The target is a DUF2591 domain-containing protein from Burkholderia, and the sequence shown may be only one domain of it. "DUF" marks a domain of unknown function.

Target sequence: MQVRDLTGAPLDYRVAVAQGHDAPRADASGCTSIRAAGAAPAPFVPSTSWTDGGPIVERLPFAAFERGRGAWRAVLHRAVPAAGERCTFNQSGPTLRVAAIRTLVASTFGDDVPDLDMPRPR

The site is a mostly greasy patch with a few charges around it. Helices supply V17, A18, T108 and F109, strands supply R78, A79, C87 and F89, and loops supply D22, L60, P61, E85 and the run V80 to A83. The structures are computed, and so is every verdict on binding: no experiment stands behind either.

The binder is a nanobody, numbered sequentially along the chain shown, not by an antibody scheme.

Starting design: QVQLQESGGGSVQAGGSLKLSCAASGRTFSILYMGWFRQAPGQDREFVATIMRTGIAFYADSVKGRFTISRDNAKNTGYLQMNSLKPEDTAVYYCAAVRGGGNDYSDFYDYWGQGTQVTVSS

Modelled complex:
């Protein structure tokens, strides 16, 4: 599936993986993950919640957010450890939040990810 | 946790070639960058090359055009093809990795292998 088409729990799952969360899961009811060692699994919905998405957007070196016709575009400059260089990524979305986290996902996995099966909740 | 194991080191004459491998095990889906560093006796550890999970690669100036870094995400293995080797390339070579979820402004690698000796004579 193209990253530009990711929404909802499939998108939230890829963000959880990109952020290094433990035990990320997605099903028809949403995405859960373990954000800290020893914590219980909890809902993780950065695509629809600023509570979950805001800290991610703030921590990352986004260079620009551009509003176009019916869409947002996010631009991320990621530093390459020890190389003295950075790499630039961008994605669009219907909200600033979705554009930002799609850009994070693309910067981590590339423009395509495997389709996600939506198993029952554990 | 991620464990890294290097292989492919050895002795070669100047102008020769070697290919190093770095096999990763454990929670390998969290590896964003795989890189190579080297350390000669009495010298600081030096950056050689790194590759993002996306396949985008970066090199130290001293090895550009002679070394090629690659990774096979399905096998969780990184490679360093070293061509046109010089006596100055003699060092212990270390594989290193950066996990997801860390501070994106960090210039350090989280995981390190044990090192493999490369010796280039004459």
């Amino acid at each position: 599936m193209q990253v530009r088409d990711l929404t909802g729990a499939p998108l939230d799952y890829r963000v959880a993986v990109a952020q290094g969360h433990d035990a990320p899961r997605a099903d028809a009811s949403g995405c859960t993950s373990i954000r800290a060692a020893g914590a219980a699994p909890a809902p993780f919905v950065p695509s629809t919640s600023w509570t979950d998405g805001g800290p991610i957007v703030e921590r990352l070196p986004f260079a620009a957010f551009e509003r176009g016709r019916g869409a947002w575009r996010a631009v991320l400059h990621r530093a390459v450890p020890a190389a003295g260089e950075r790499c630039t990524f961008n994605q669009s979305g219907p909200t600033l939040r979705v554009a930002a986290i799609r850009t994070l996902v693309a910067s981590t996995f590339g423009d395509d990810v495997p389709d996600l099966d939506m198993p029952r909740p554990r | 946790q991620v464990q890294l194991q290097e292989s492919g080191g050895g002795s070669v004459q100047a102008g020769g070639s070697l290919k190093l491998s770095c096999a990763a095990s454990g929670r390998t889906f969290s590896i964003l960058y795989m890189g190579w560093f080297r350390q000669a006796p009495g010298q600081d550890r030096e950056f050689v090359a790194t590759i993002m999970r996306t396949g985008i690669a970066f090199y130290a100036d001293s090895v550009k055009g002679r070394f090629t870094i690659s990774r096979d995400n399905a096998k969780n293995t990184g490679y360093l093809q070293m061509n046109s080797l010089k006596p100055e390339d003699t060092a212990v070579y270390y594989c290193a990795a950066v996990r997801g979820g860390g501070n994106d402004y960090s210039d350090f690698y989280d995981y390190w292998g044990q090192g493999t000796q490369v010796t280039v004579s004459s």

In the starting model, CDR1 places F29 on V17, L32 on T108 and Y33 on V80 and P81. CDR2 sets M52 and I56 over C87 and F89, R53 against F109, and F58 among V80, A83, E85 and C87. CDR3 reaches L60, P61 and R78, while framework residues F37 and F47 cover A82 and A83. Each mutant below is built from the best design so far and replaces it only if it is predicted to bind better.

The first mutant carries one substitution, Y105T. Y105 sits in CDR3 and lays its ring against the target's P61. The mutant is predicted to impair binding severely, so the starting design stays the best. The model finds no reliable placement for it, leaving no new contacts to read. Threonine is much smaller than tyrosine and probably covers P61 poorly.

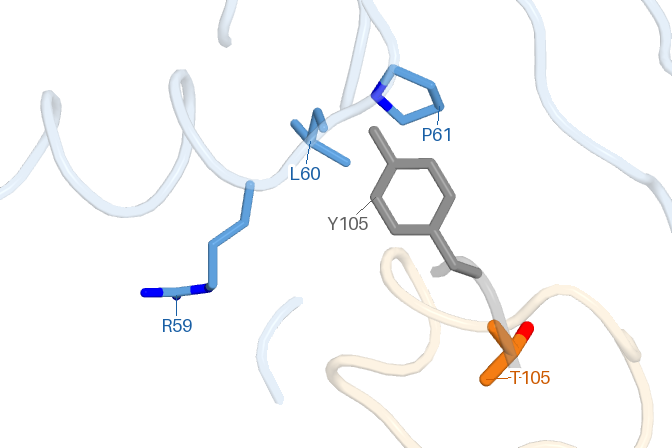
Y105T near target residues R59, L60 and P61, with the old side chain in gray, the new one in orange and the target's residues in blue. Only one of the repeated predictions is pictured each time, with dashes for its possible hydrogen bonds; the discussion ignores those that don't recur across predictions.

Next come two neighbouring CDR2 substitutions, R53K and T54R. R53 lies against the target's F109, and T54 only grazes the stretch from A106 to G110. The modelled interface deteriorates badly, and the best design so far is unchanged. Again no dependable pose emerges. R53K keeps the positive charge while T54R adds one, but the pair cannot be separated, and the contacts do not explain the result.

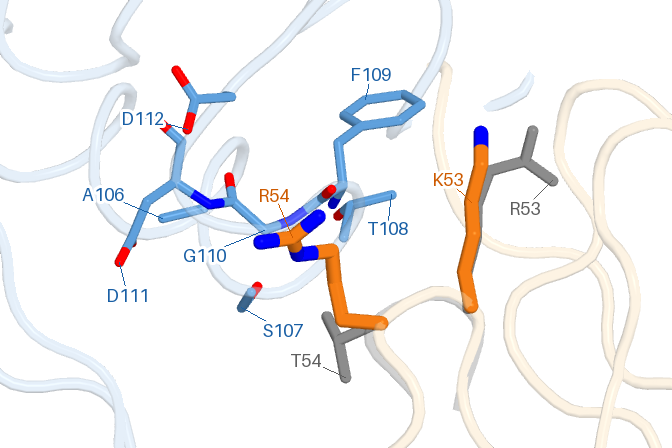
T54R and R53K, with the mutant laid onto the earlier design's pose, near target residues S107, T108 and F109.

Another mutant changes CDR3 at three places: G100P, D104W and S106E. G100 lightly touches A18, Q19 and G20 of the target, D104 rests on L60 and forms a salt bridge with R78, and S106 brushes P81. Binding is predicted to be far weaker, and the starting design is kept. The binder's placement is not resolved with confidence. D104W gives up the negative charge that faces R78, which may contribute, but the three substitutions arrive together.

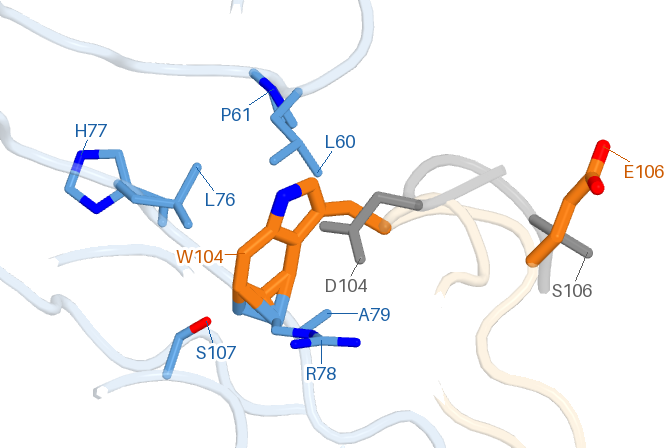
D104W and S106E near target residues L60, P61, R78 and A79.

The following mutant combines R27E in CDR1, F58Y in CDR2 and G100D in CDR3. R27 forms a salt bridge with the target's D22, F58 nestles among V80, A83, E85 and C87, and G100 makes its light contact with A18, Q19 and G20. This mutant is predicted to impair binding by a wide margin, and nothing is carried forward. No trustworthy pose is available. R27E sets a negative charge facing negative D22, a likely source of repulsion, though its share of the loss is unknown.

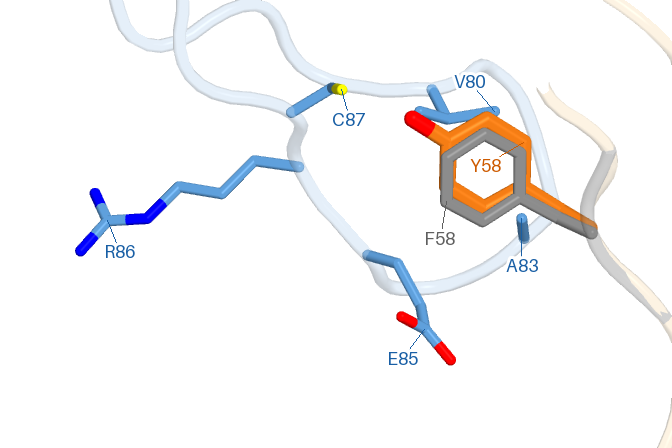
F58Y, with the mutant laid onto the earlier design's pose, near target residues V80, A83, E85 and C87.

L32A, F58P and D104H are tried together next. L32, in CDR1, covers the target's T108; F58 fills the same pocket-side position as before; D104 holds L60 and its salt bridge to R78. The modelled interface again deteriorates greatly, and the best design so far stands. The model does not commit to a binding pose. L32A and F58P both shrink greasy side chains, so lost hydrophobic cover is a plausible cause, but not one that can be pinned to either.

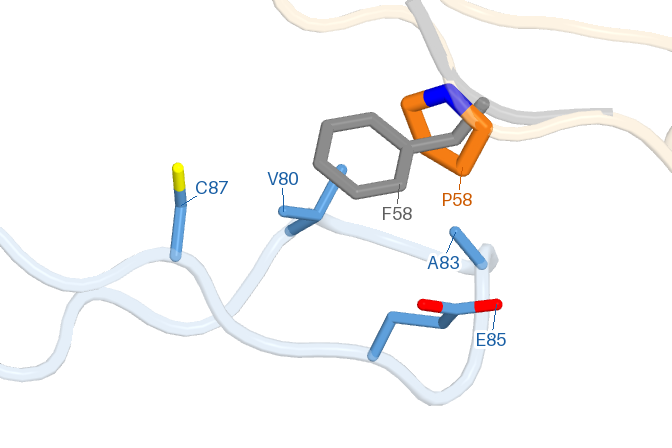
F58P, with the mutant laid onto the earlier design's pose, near target residues V80, A83, E85 and C87.

Now R27K and Y33V change CDR1 while R53N changes CDR2. R27 pairs with D22, Y33 covers V80 and P81 and hydrogen-bonds through its side chain to the backbone of A79, and R53 lies on F109. A large loss of binding is predicted, leaving the starting design in place. The mutant's pose is too uncertain to interpret. Y33V removes an aromatic ring from the V80 and P81 surface, which may matter, but the other two substitutions could matter as well.

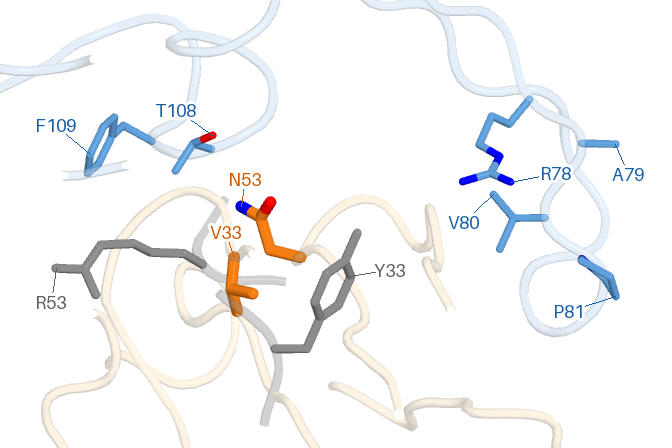
Y33V and R53N near target residues A79, V80, P81 and F109.

F58Y returns, this time alone. It isolates one part of an earlier combination at the CDR2 position that touches V80, A83, E85 and C87. On its own it is predicted to impair binding severely, and F58 stays. No firm pose is found. The only chemical difference is tyrosine's added hydroxyl, which makes the ring more polar; why that should cost so much, the contacts do not show.

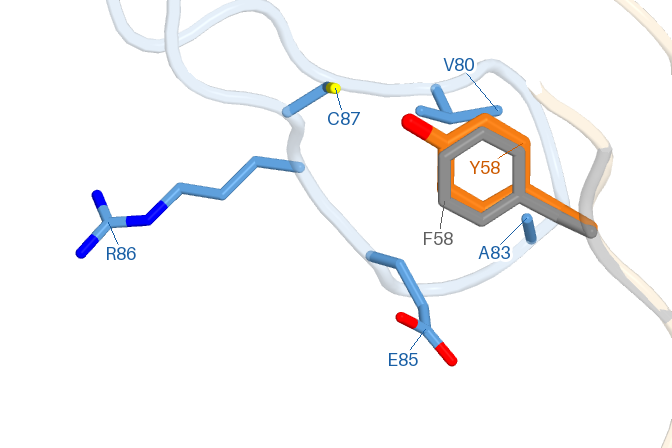
F58Y alone, with the mutant laid onto the earlier design's pose, near target residues V80, A83, E85 and C87.

G100V is also tested alone. G100, in CDR3, has no side chain to offer and merely skims A18, Q19 and G20 of the target. The mutant is predicted to improve binding, and V100 is carried forward into the new best design. V100 now rests against A18, a small greasy partner that probably suits valine. The gain comes despite losses elsewhere: Y33 no longer hydrogen-bonds to the backbone of A79, and I56 leaves C87 and F89.

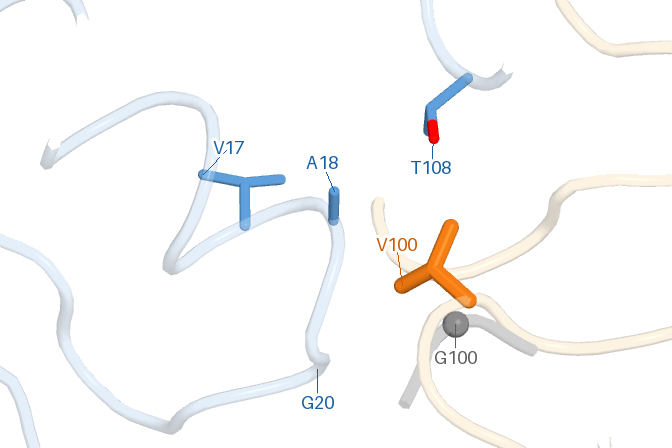
G100V near target residues V17, A18, G20 and T108.

From this new best, a mutant combines L32V and Y33F in CDR1 with D104L in CDR3. L32 covers T108, Y33 rests on V80 and P81, and D104 now forms salt bridges with both R59 and R78. The modelled interface improves, and all three substitutions are kept. V32 touches R78, S107 and T108 only lightly, while F33 keeps V80 and P81 and adds R78. L104 trades the salt bridges for cover over L60, P61, L76 and R78, and its backbone hydrogen-bonds to that of A79. Leucine likely suits this greasy surface, although the gain belongs to the trio.

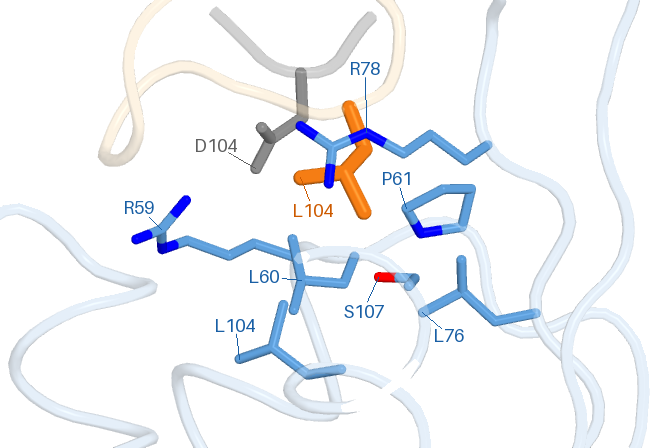
D104L near target residues R59, L60, P61, L76 and R78.

The next combination is R27Y, R53K and Y109Q. R27 now only grazes D22, R53 still lies on F109, and Y109, in CDR3, covers P81 and hydrogen-bonds through its side chain to that residue's backbone. Predicted binding falls sharply, so the best design so far is retained. Y27 grazes D22 just as R27 did, and K53 keeps F109. Q109, however, loses the hydrogen bond and most of its hold on P81, and I56 leaves C87. The lost tyrosine contacts are a reasonable suspect, not a proven one.

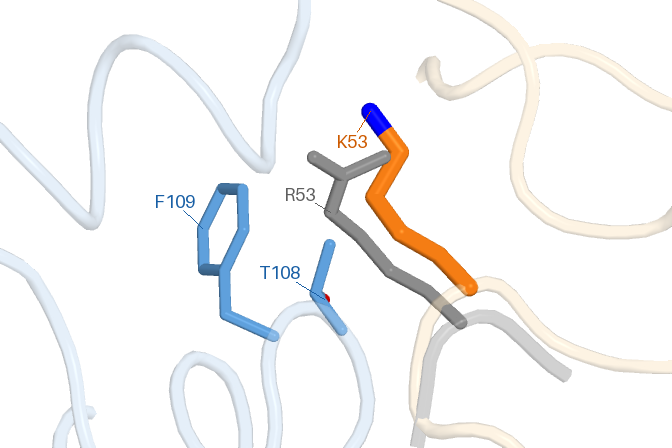
R53K near target residues T108 and F109.

S30N is a single substitution in CDR1, where S30 has no steady contact with the target. The prediction is essentially unchanged, and without a gain S30 is retained. N30 just reaches V17. A polar side chain grazing a greasy residue would be expected to add little.

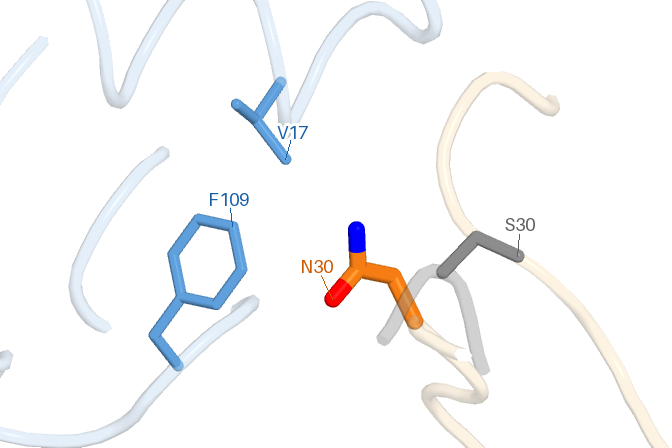
S30N near target residues V17 and F109.

Three CDR3 substitutions follow: V100F, S106G and D107E. V100 covers V17 and A18, S106 brushes A79 and P81, and D107 hydrogen-bonds through its side chain to the backbone of A82. This mutant is predicted to impair binding heavily, and the best design so far remains. F100 keeps A18, gains Q19 and L104 of the target, and loses V17. G106 still brushes P81, and E107 keeps its hydrogen bond. Meanwhile M52 and I56 lose C87, and the binder's L104 loses L76. Phenylalanine's extra bulk may disturb the fit, but the combination hides its share.

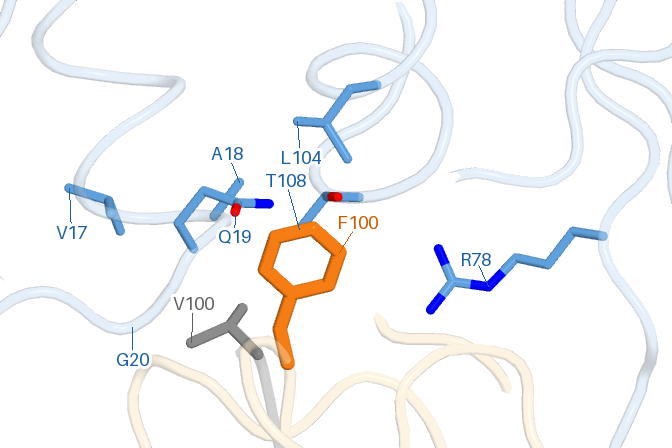
V100F near target residues V17, A18, Q19 and L104.

V32S, R53K and Y109L form another mutant. V32 lightly meets R78, S107 and T108, R53 lies on F109, and Y109 covers P81 with its hydrogen bond to the backbone there. The modelled interface deteriorates strongly, and none of the three is adopted. S32 grazes only R78, while K53 keeps F109. L109 barely reaches P81 and has no hydrogen bond, as expected of a side chain without polar groups. That loss may weigh heavily, but it is not tested alone.

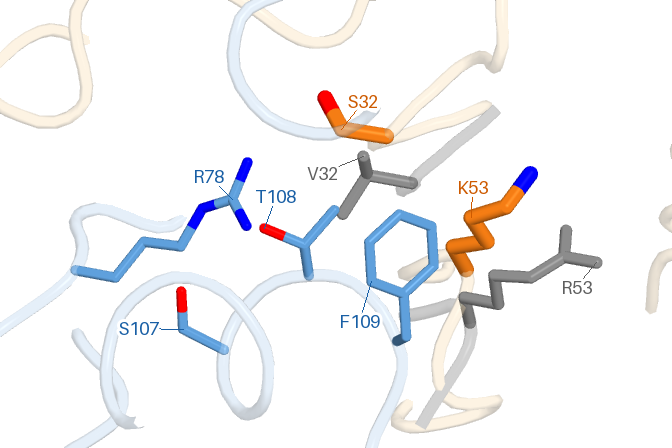
R53K and V32S near target residues R78, S107, T108 and F109.

M52H in CDR2 is paired with Y105M in CDR3. M52 covers C87 and F89, and Y105 spans L60 and P61. The pair is predicted to improve binding, and both substitutions join the best design so far. H52 keeps F89, gives up C87 and gains a side-chain hydrogen bond to the backbone of S107. M105 keeps P61 but not L60, V32 now rests on R78, and I56 loses C87 and F89. Histidine can both stack and hydrogen-bond, which may repay the lost greasy contact; the two effects are not separated.

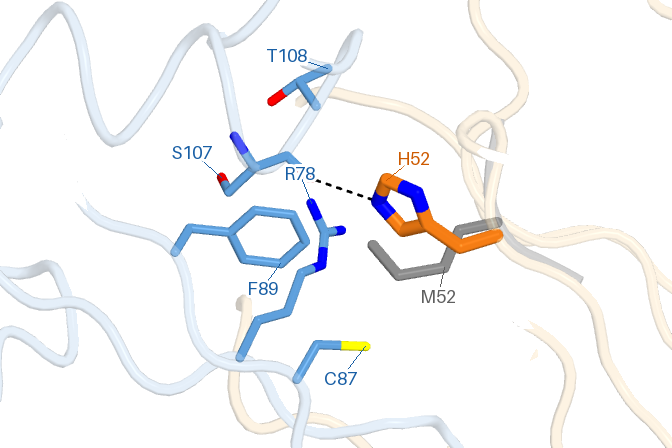
M52H near target residues C87, F89, S107 and T108.

The next mutant joins F58W in CDR2 to R99G and S106D in CDR3. F58 covers V80, E85 and C87, R99 has no steady target contact, and S106 brushes A79 and P81. The modelled interface improves, and all three substitutions are carried forward. W58 keeps F58's partners and adds a hydrogen bond to E85. G99 grazes R78, and D106 touches what S106 did. Tryptophan's large ring with a polar group probably suits a greasy spot beside an acid, though R99G and S106D may also contribute.

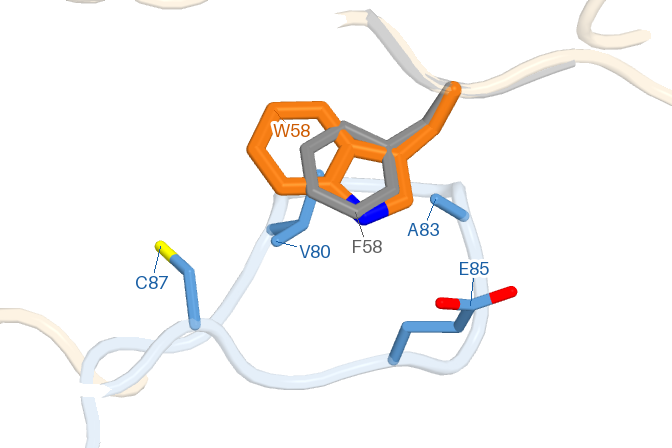
F58W near target residues V80, A83, E85 and C87.

Another mutant places three substitutions in CDR1: R27Y, F29D and F33G. R27 grazes H21 and D22, F29 covers V17, and F33 rests on R78, V80 and P81. Binding is predicted to be far poorer, and the best design so far is kept. The binder settles in a different pose, where none of the three new residues holds the target steadily. F29D puts a charge in place of a greasy ring and F33G removes a ring altogether, so CDR1 has probably lost much of its grip.

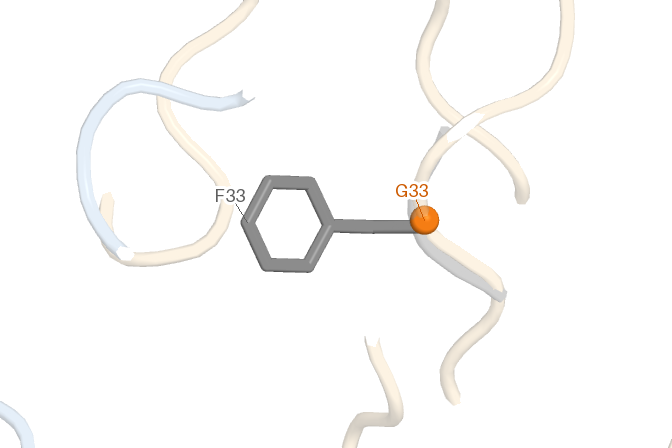
F33G, with the old binder laid onto the new pose; no target residue is close enough to be drawn.

The overall best is therefore the mutant that added F58W, R99G and S106D. It also carries L32V, Y33F, M52H, G100V, D104L and Y105M, and its predicted binding is far better than the starting design's.

Final design: QVQLQESGGGSVQAGGSLKLSCAASGRTFSIVFMGWFRQAPGQDREFVATIHRTGIAWYADSVKGRFTISRDNAKNTGYLQMNSLKPEDTAVYYCAAVGVGGNLMDDFYDYWGQGTQVTVSS

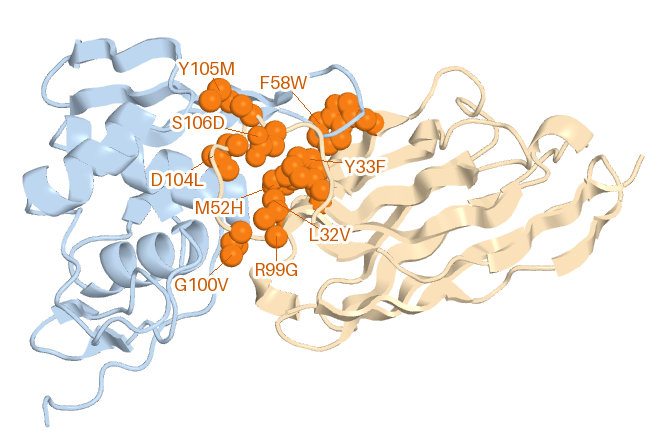
The whole final complex, with the target in pale blue, the binder in pale orange and the side chains that differ from the start as orange spheres.

What this target wants, according to the predictions, is a largely greasy and aromatic binding face with a few well-placed polar groups. In CDR1, they favor F29 over V17 and an aromatic residue at 33 over V80 and P81; valine and glycine at 33 appear only in mutants that do much worse. A modest greasy residue suits 32.

In CDR2, position 58 favors phenylalanine or, in the later design, tryptophan near E85. Tyrosine there fails even alone in the starting design, so aromaticity by itself is not enough. Histidine at 52 is favored alongside M105, and R53 is best left in place: lysine and asparagine occur only in losing combinations, even where lysine keeps F109.

In CDR3, valine at 100 has the clearest support, since it helps alone; proline, aspartate and phenylalanine appear there only in losing combinations. Leucine at 104 fits the surface around L60, P61 and L76. Position 105 needs enough side chain to cover P61, as tyrosine or methionine does and threonine probably does not. Keep Y109 for P81, because both replacements lose its hydrogen bond, and keep D107 for the backbone of A82. Avoid shrinking or charging the greasy CDR1 contacts, and treat lessons drawn from combined substitutions as leads to test one at a time.